# Nanobody recognition of a PucR helix-turn-helix protein

The target is a PucR C-terminal helix-turn-helix domain-containing protein from a bioreactor metagenome.

Target sequence, possibly a single domain: MKNPEVLRELEGEFLGPLREYDAKNGTDLISTLRCYLENDASVQLLSSLTGVHRNTINYKIKQIRRILGRELTEEHKLKLLLAFYMQDLLK

Starting nanobody, numbered sequentially like the target: QVQLQESGGGLVQAGGSLRLSCAASGNISSINIMGWYRQAPGKEREFVAGIARGVTLYADSVKGRFTISRDNAKNTVYLQMNSLKPEDTAVYYCAAGEVRRRKGYWGQGTQVTVSS

A model of the two together, with the target as the first chain:
Amino acid sequence: MKNPEVLRELEGEFLGPLREYDAKNGTDLISTLRCYLENDASVQLLSSLTGVHRNTINYKIKQIRRILGRELTEEHKLKLLLAFYMQDLLK
Amino acid sequence: QVQLQESGGGLVQAGGSLRLSCAASGNISSINIMGWYRQAPGKEREFVAGIARGVTLYADSVKGRFTISRDNAKNTVYLQMNSLKPEDTAVYYCAAGEVRRRKGYWGQGTQVTVSS
Repeated sequence: MKNPEVLRELEGEFLGPLREYDAKNGTDLISTLRCYLENDASVQLLSSLTGVHRNTINYKIKQIRRILGRELTEEHKLKLLLAFYMQDLLK
Repeated sequence: QVQLQESGGGLVQAGGSLRLSCAASGNISSINIMGWYRQAPGKEREFVAGIARGVTLYADSVKGRFTISRDNAKNTVYLQMNSLKPEDTAVYYCAAGEVRRRKGYWGQGTQVTVSS
């Protein structure tokens, strides 16, 4: 069971826009972002682990950055990863 | 396997402070994230604070009052709890995780009771 308060600030700034886009377009950008962050923010590593071509992954990461309208700082990446993982611990 | 041992709980008056500790042992080399959760009687366990590589995240209900920190040499995480309220009364659980394996570990919990 997720705890919405844990993610509220990150939800409004990062996850909300991506969730809305995914729901409207039938995409998996939130899942892609999570896997990307879990794999050192490395397109090459993610490609080799999933079998998805690097070009497809690069395109999705570019879409994520365009939707958010900003670059992900190293601090943002760590906070997002922490938030994803802390939600998992409640299950 | 990883074992987590909490300490530092107890009874304190409202407005007071406590410092919780959680020591991790066992196969800890791949532990990336540590944090604290709490469970009040009759309620679901809820997130309190987490830390990874010096970056912290707090539940809104504790921001500004609680501080999480980690001593990497001792593989110990701390929760400094200030300005305690009766609503903070709960069993506090340490949590740790291996992000790539998506595997988590829980401690046994330590009771914190804040009297008015």

All structures are computer models, and the effects on binding are predicted from them rather than measured.

## Round 1: I33W, G35V, V55R, R102L

In the nanobody's CDR1, I33 rests on target L82, Y85 and M86, and G35 grazes M86. CDR2's V55 lies against target L78 and K79, while CDR3's R102 forms a salt bridge with target E38 near the like-charged R34.

Predicted binding is much weaker, so the starting design remains the parent. No reliable pose emerges; crowding in CDR1 and loss of the salt bridge are plausible causes.

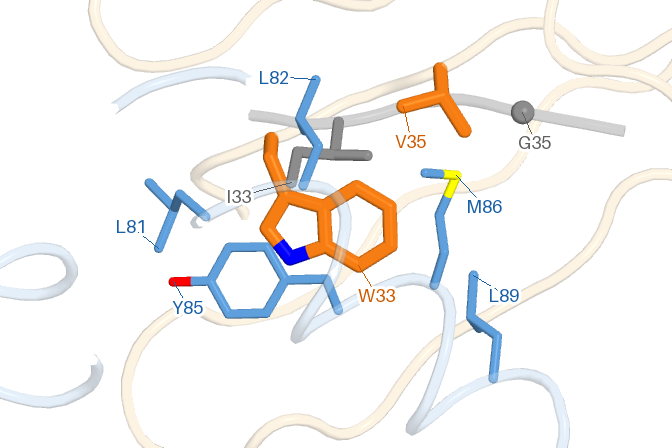
I33W and G35V near target L82, Y85 and M86, with old side chains gray, new ones orange and target residues blue. The close-ups each come from a single predicted structure, whose polar contacts are dashed; the text counts only contacts that most of the models share.

## Round 2: V55I, L57P, G97R, V99R

V55 contacts target L78 and K79, and its CDR2 neighbor L57 covers L82 and A83. In CDR3, G97 skims target Y85, and V99 meets E38, L81 and Y85.

The variant underperforms badly in silico and is dropped. Its placement is uncertain, but proline may distort CDR2, and arginines may suit the largely nonpolar surface poorly.

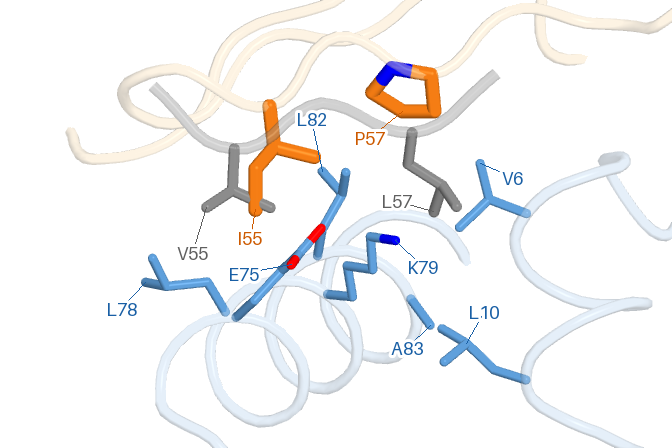
V55I and L57P near target L78, K79, L82 and A83.

## Round 3: L57I, E98A

L57 sits on target L82 and A83, whereas E98 in CDR3 only brushes Y85.

Computed binding goes down sharply, and the parent stays. Without a dependable pose the cause is unclear, though isoleucine's branching near the backbone may spoil leucine's fit.

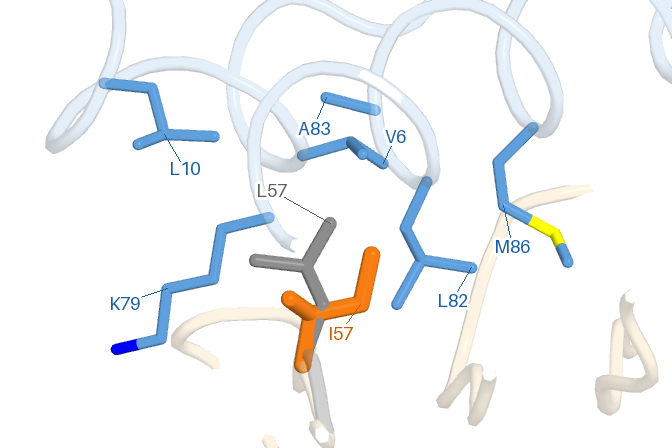
L57I, overlaid on the parent's pose, near target L82 and A83.

## Round 4: G35V, I51L

G35 has marginal contact with target M86, as does CDR2's I51 with L82.

The pair is predicted to be harmful and is discarded. V35 reaches target L89, but nanobody I33, V55 and L57 lose M86, K79 and A83, respectively. The added bulk may shift the binder off its existing contacts.

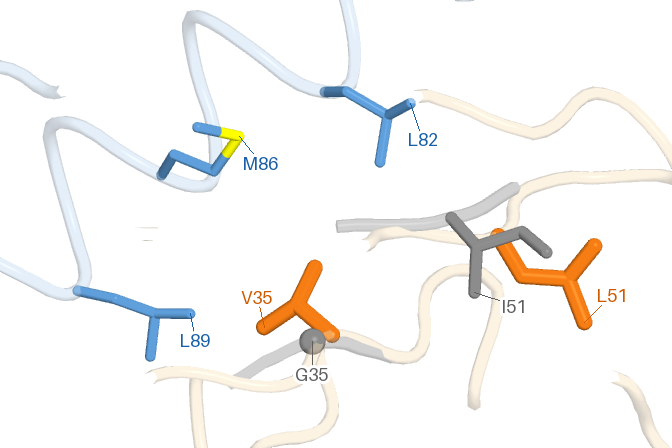
G35V and I51L with target L82, M86 and L89.

## Round 5: R53N, A96G

R53 in CDR2 leans on target L78, and A96 at the base of CDR3 grazes Y85.

Predicted binding is weaker, leaving the parent in place. N53 scarcely reaches target L78, which suggests that arginine's long hydrocarbon stem provides useful packing. Glycine may also loosen CDR3.

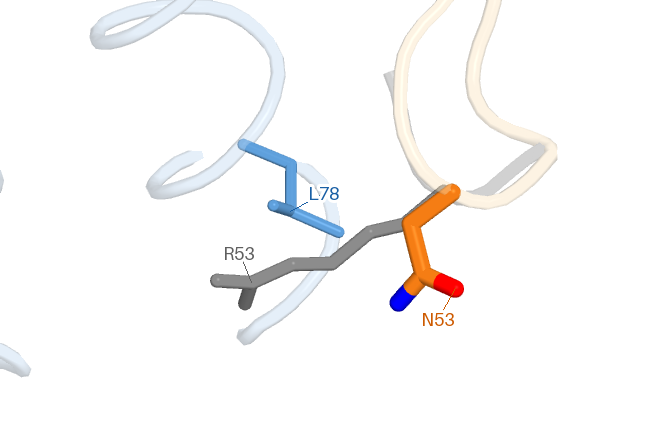
R53N beside target L78.

## Round 6: G50S, K103R

G50 in CDR2 lightly touches target L82 and M86. The backbone of CDR3's K103 hydrogen-bonds to target Y85.

These changes are predicted to be very harmful, and neither is kept. The model finds no convincing pose, and the old contacts do not explain so large an effect.

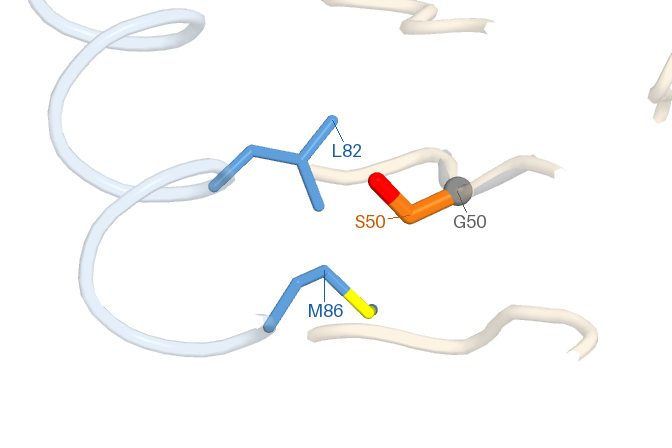
G50S, overlaid on the parent's pose, near target L82 and M86.

## Round 7: R53L, G104F

R53 contacts target L78, while G104 in CDR3 makes a backbone hydrogen bond to Y85.

The combination underperforms the parent in silico and is set aside. F104 lies against target D88 and L89, but L53 has little hold on L78, and nanobody residues 103 and 104 lose their hydrogen bonds to Y85. These losses may outweigh the new packing.

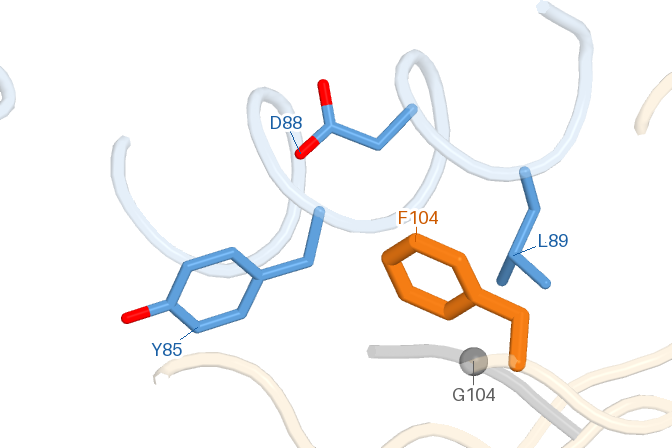
G104F near target Y85, D88 and L89.

## Round 8: A96V, R102L, G104Q, Y105G

All these changes fall in CDR3. R102 pairs with target E38, G104 hydrogen-bonds to Y85, and A96 and Y105 skim Y85 and L89, respectively.

Computed binding goes down, so the parent is retained. L102 settles on target Y85 and D88, and Q104 on L89, apparently too little to replace the salt bridge and the backbone bonds to Y85.

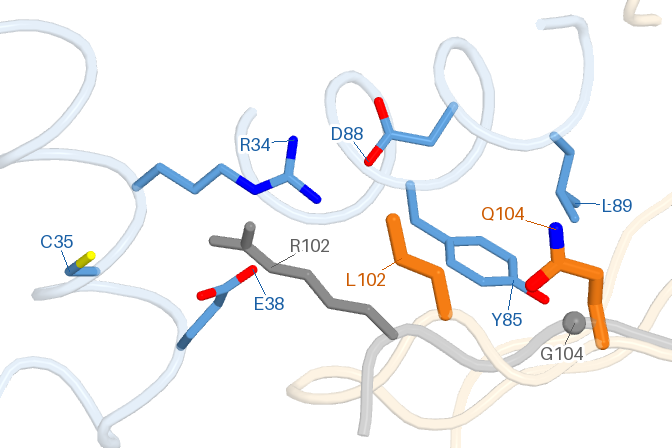
R102L and G104Q near target E38, Y85, D88 and L89.

## Round 9: A96F, R102E

A96 sits at the edge of target Y85, and R102 lies between the attractive E38 and the repulsive R34.

Predicted binding is far weaker, and the variant is dropped. No pose is trustworthy. Glutamate might suit target R34 but would repel E38, and phenylalanine could crowd the loop's base.

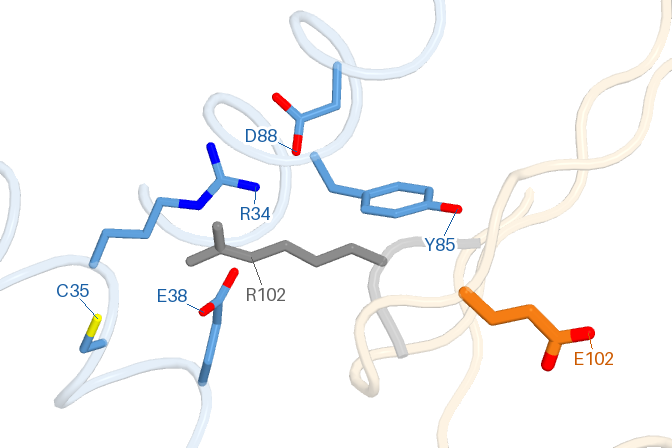
R102E, overlaid on the parent's pose, near target R34 and E38.

## Round 10: A52V, G104F

A52 in CDR2 only just reaches target L78 and L82. G104 contributes its backbone hydrogen bond to Y85.

This variant outperforms the parent in silico and replaces it. V52 nestles against target L78 and L82, and F104 covers Y85, D88 and L89. Fuller packing probably offsets the losses, including nanobody Y37's hydrogen bond to target M86. Since G104F also appears in round 7, its value seems to depend on the accompanying change.

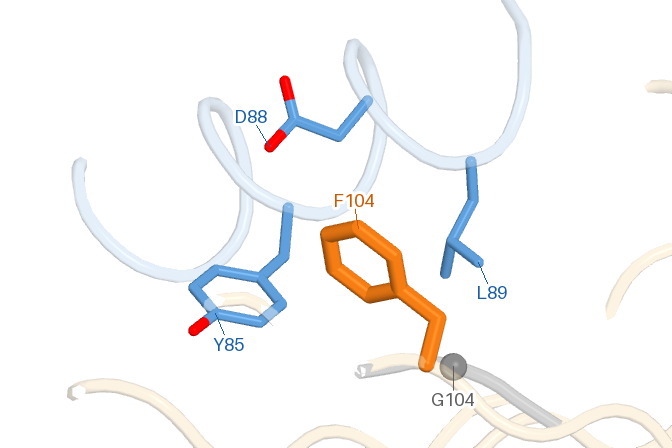
G104F with target Y85, D88 and L89.

## Round 11: R53G, Y58L

Within CDR2, R53 rests on target L78 and Y58 brushes V6.

The changes are predicted to be harmful, and the round 10 parent stands. G53 retains only a trace of contact with target L78, and L58 has no steady partner. Again, the arginine's reach may matter.

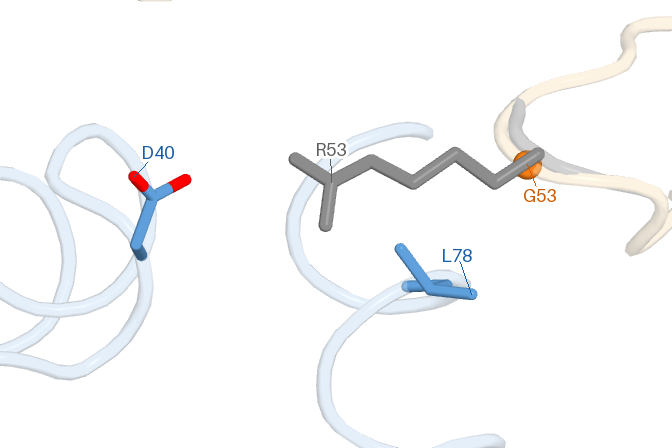
R53G near target D40 and L78.

## Round 12: V99P, R102H

V99 contacts target E38, L81 and Y85, with a backbone hydrogen bond to Y85. R102 lies against target R34 and forms its salt bridge with E38.

Computed binding goes down steeply; neither change survives. The pose is unresolved, but proline cannot donate a backbone hydrogen bond, and the shorter, mostly neutral histidine is a poor substitute in a salt bridge.

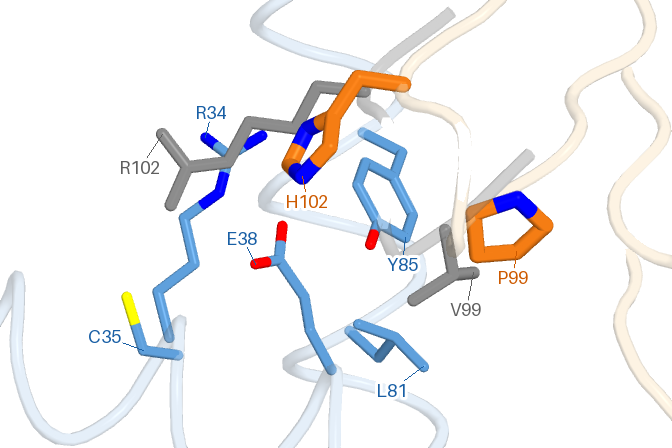
V99P and R102H near target R34, E38, L81 and Y85.

## Round 13: I51H, R100H

I51 grazes target L82, and R100 in CDR3 forms a salt bridge with D40 in a target loop.

The variant falls far short in silico and is discarded. H100 hydrogen-bonds to target N39 instead, and nanobody I33 loses L81. H51 remains peripheral, though a polar ring there might disturb the nanobody's own packing. The contacts leave the size of the drop unexplained.

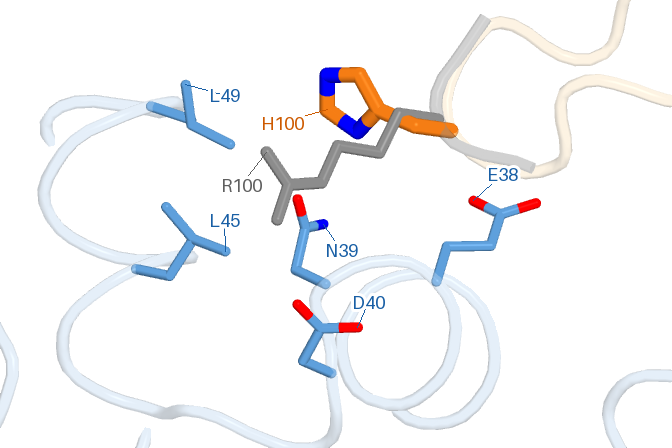
R100H near target N39 and D40.

## Round 14: G50N, Y58E, A59V, R100G

In CDR2, G50 skims target L82, while Y58 and A59 skim V6. R100 pairs with target D40.

Predicted binding is stronger, and this variant becomes the parent. N50 both packs against target L82 and hydrogen-bonds to its backbone. G100 makes a backbone hydrogen bond to target Y85, perhaps helped by glycine's flexibility, while E58 and V59 stay peripheral. No single change can be credited, but the D40 salt bridge appears dispensable here.

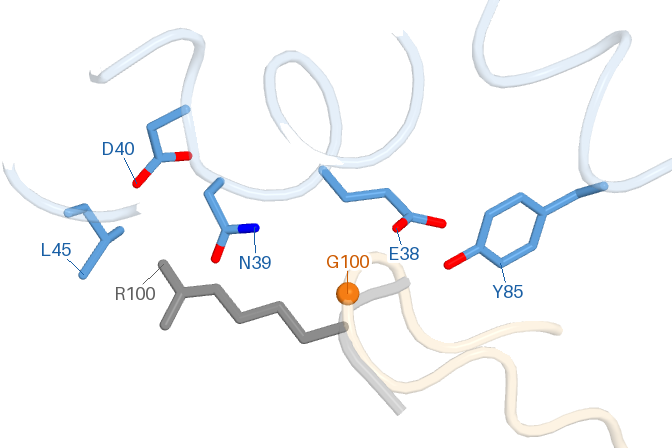
R100G near target D40 and Y85.

## Round 15: V52E, R53T, V59L, R101T

V52 sits against target L78 and L82, with R53 also on L78. V59 grazes target E5 and V6, and CDR3's R101 grazes Y85.

This set is predicted to be severely harmful, so the parent holds. No credible pose is found. Burying glutamate against leucines is a likely cost, as is shortening residue 53.

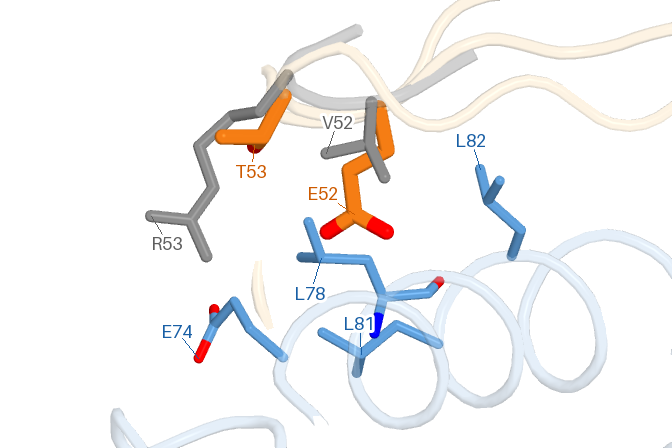
V52E and R53T, overlaid on the parent's pose, near target L78 and L82.

## Round 16: A96L, K103L

Neither A96 nor K103, both in CDR3, has a steady target contact in the parent.

Computed binding goes up, and both changes are carried forward. The leucines also lack steady target contacts, although nanobody I33 regains target L81 and D60 no longer presses on the like-charged E5. The effect is presumably indirect, perhaps through the shape of CDR3.

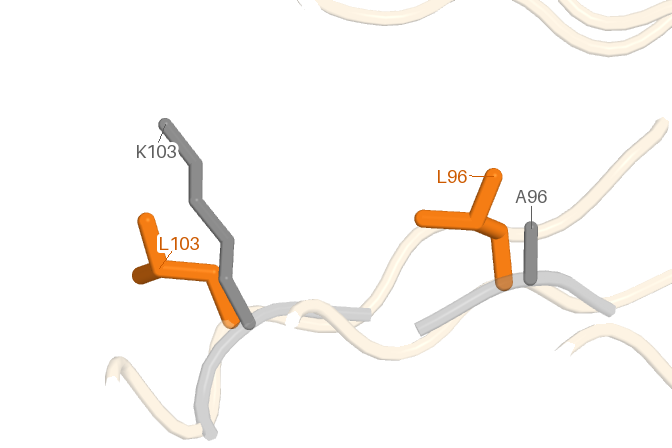
A96L and K103L, with no target residue close enough to show.

## Round 17: N50A, V99I

N50 lies against target L82 and hydrogen-bonds to its backbone. V99 contacts target E38.

Predicted binding is much weaker, and the parent is kept. I99 adds contact with target Y85, but A50 cannot make the hydrogen bond and hardly reaches L82. Nanobody L57 and A95 also lose target A83 and L89, respectively. Removing asparagine is the likelier cause, though it is not tested alone.

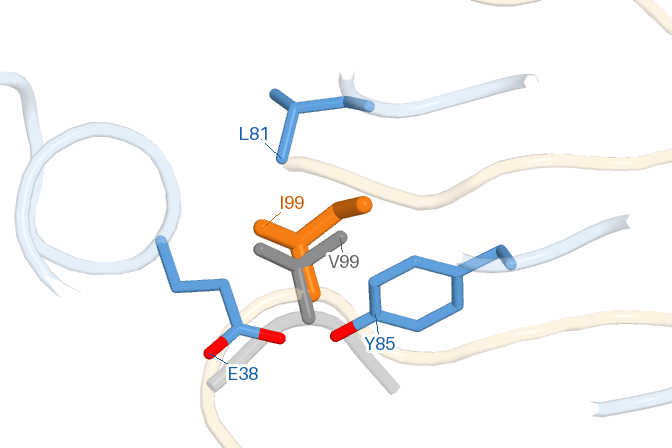
V99I near target E38, L81 and Y85.

## What the target asks of a binder

The best design comes from round 16 and carries G50N, A52V, Y58E, A59V, A96L, R100G, K103L and G104F. It far outperforms the starting nanobody in silico, with a confidently modelled interface.

Final sequence: QVQLQESGGGLVQAGGSLRLSCAASGNISSINIMGWYRQAPGKEREFVANIVRGVTLEVDSVKGRFTISRDNAKNTVYLQMNSLKPEDTAVYYCALGEVGRRLFYWGQGTQVTVSS

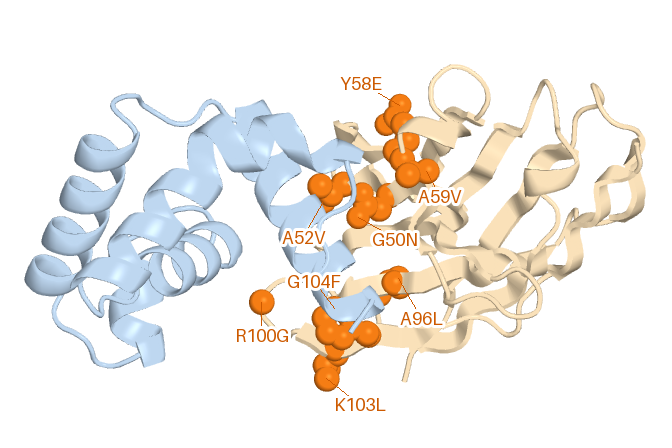
The final complex, with the target pale blue, the nanobody pale orange and changed side chains as orange spheres.

The predictions favor nonpolar coverage of the target helix from L78 to L90. Nanobody I33, V52, V55 and L57, with the stem of R53, cover its L78 to Y85 stretch. F47 meets target V6 and M86, while aromatic Y37, F104 and W106 gather around L89.

The favored polar contacts are nanobody N50 to the target's L82 backbone, the G100 backbone to target Y85, and R102 to target E38. Leucines at nanobody positions 96 and 103 appear to help indirectly as a pair.

The models disfavor variants that shorten R53, replace R102 or V99, put charge at 52 or 55, enlarge G35, or exchange L57 for proline or isoleucine. Because every round combines changes, these single-position preferences remain inferences.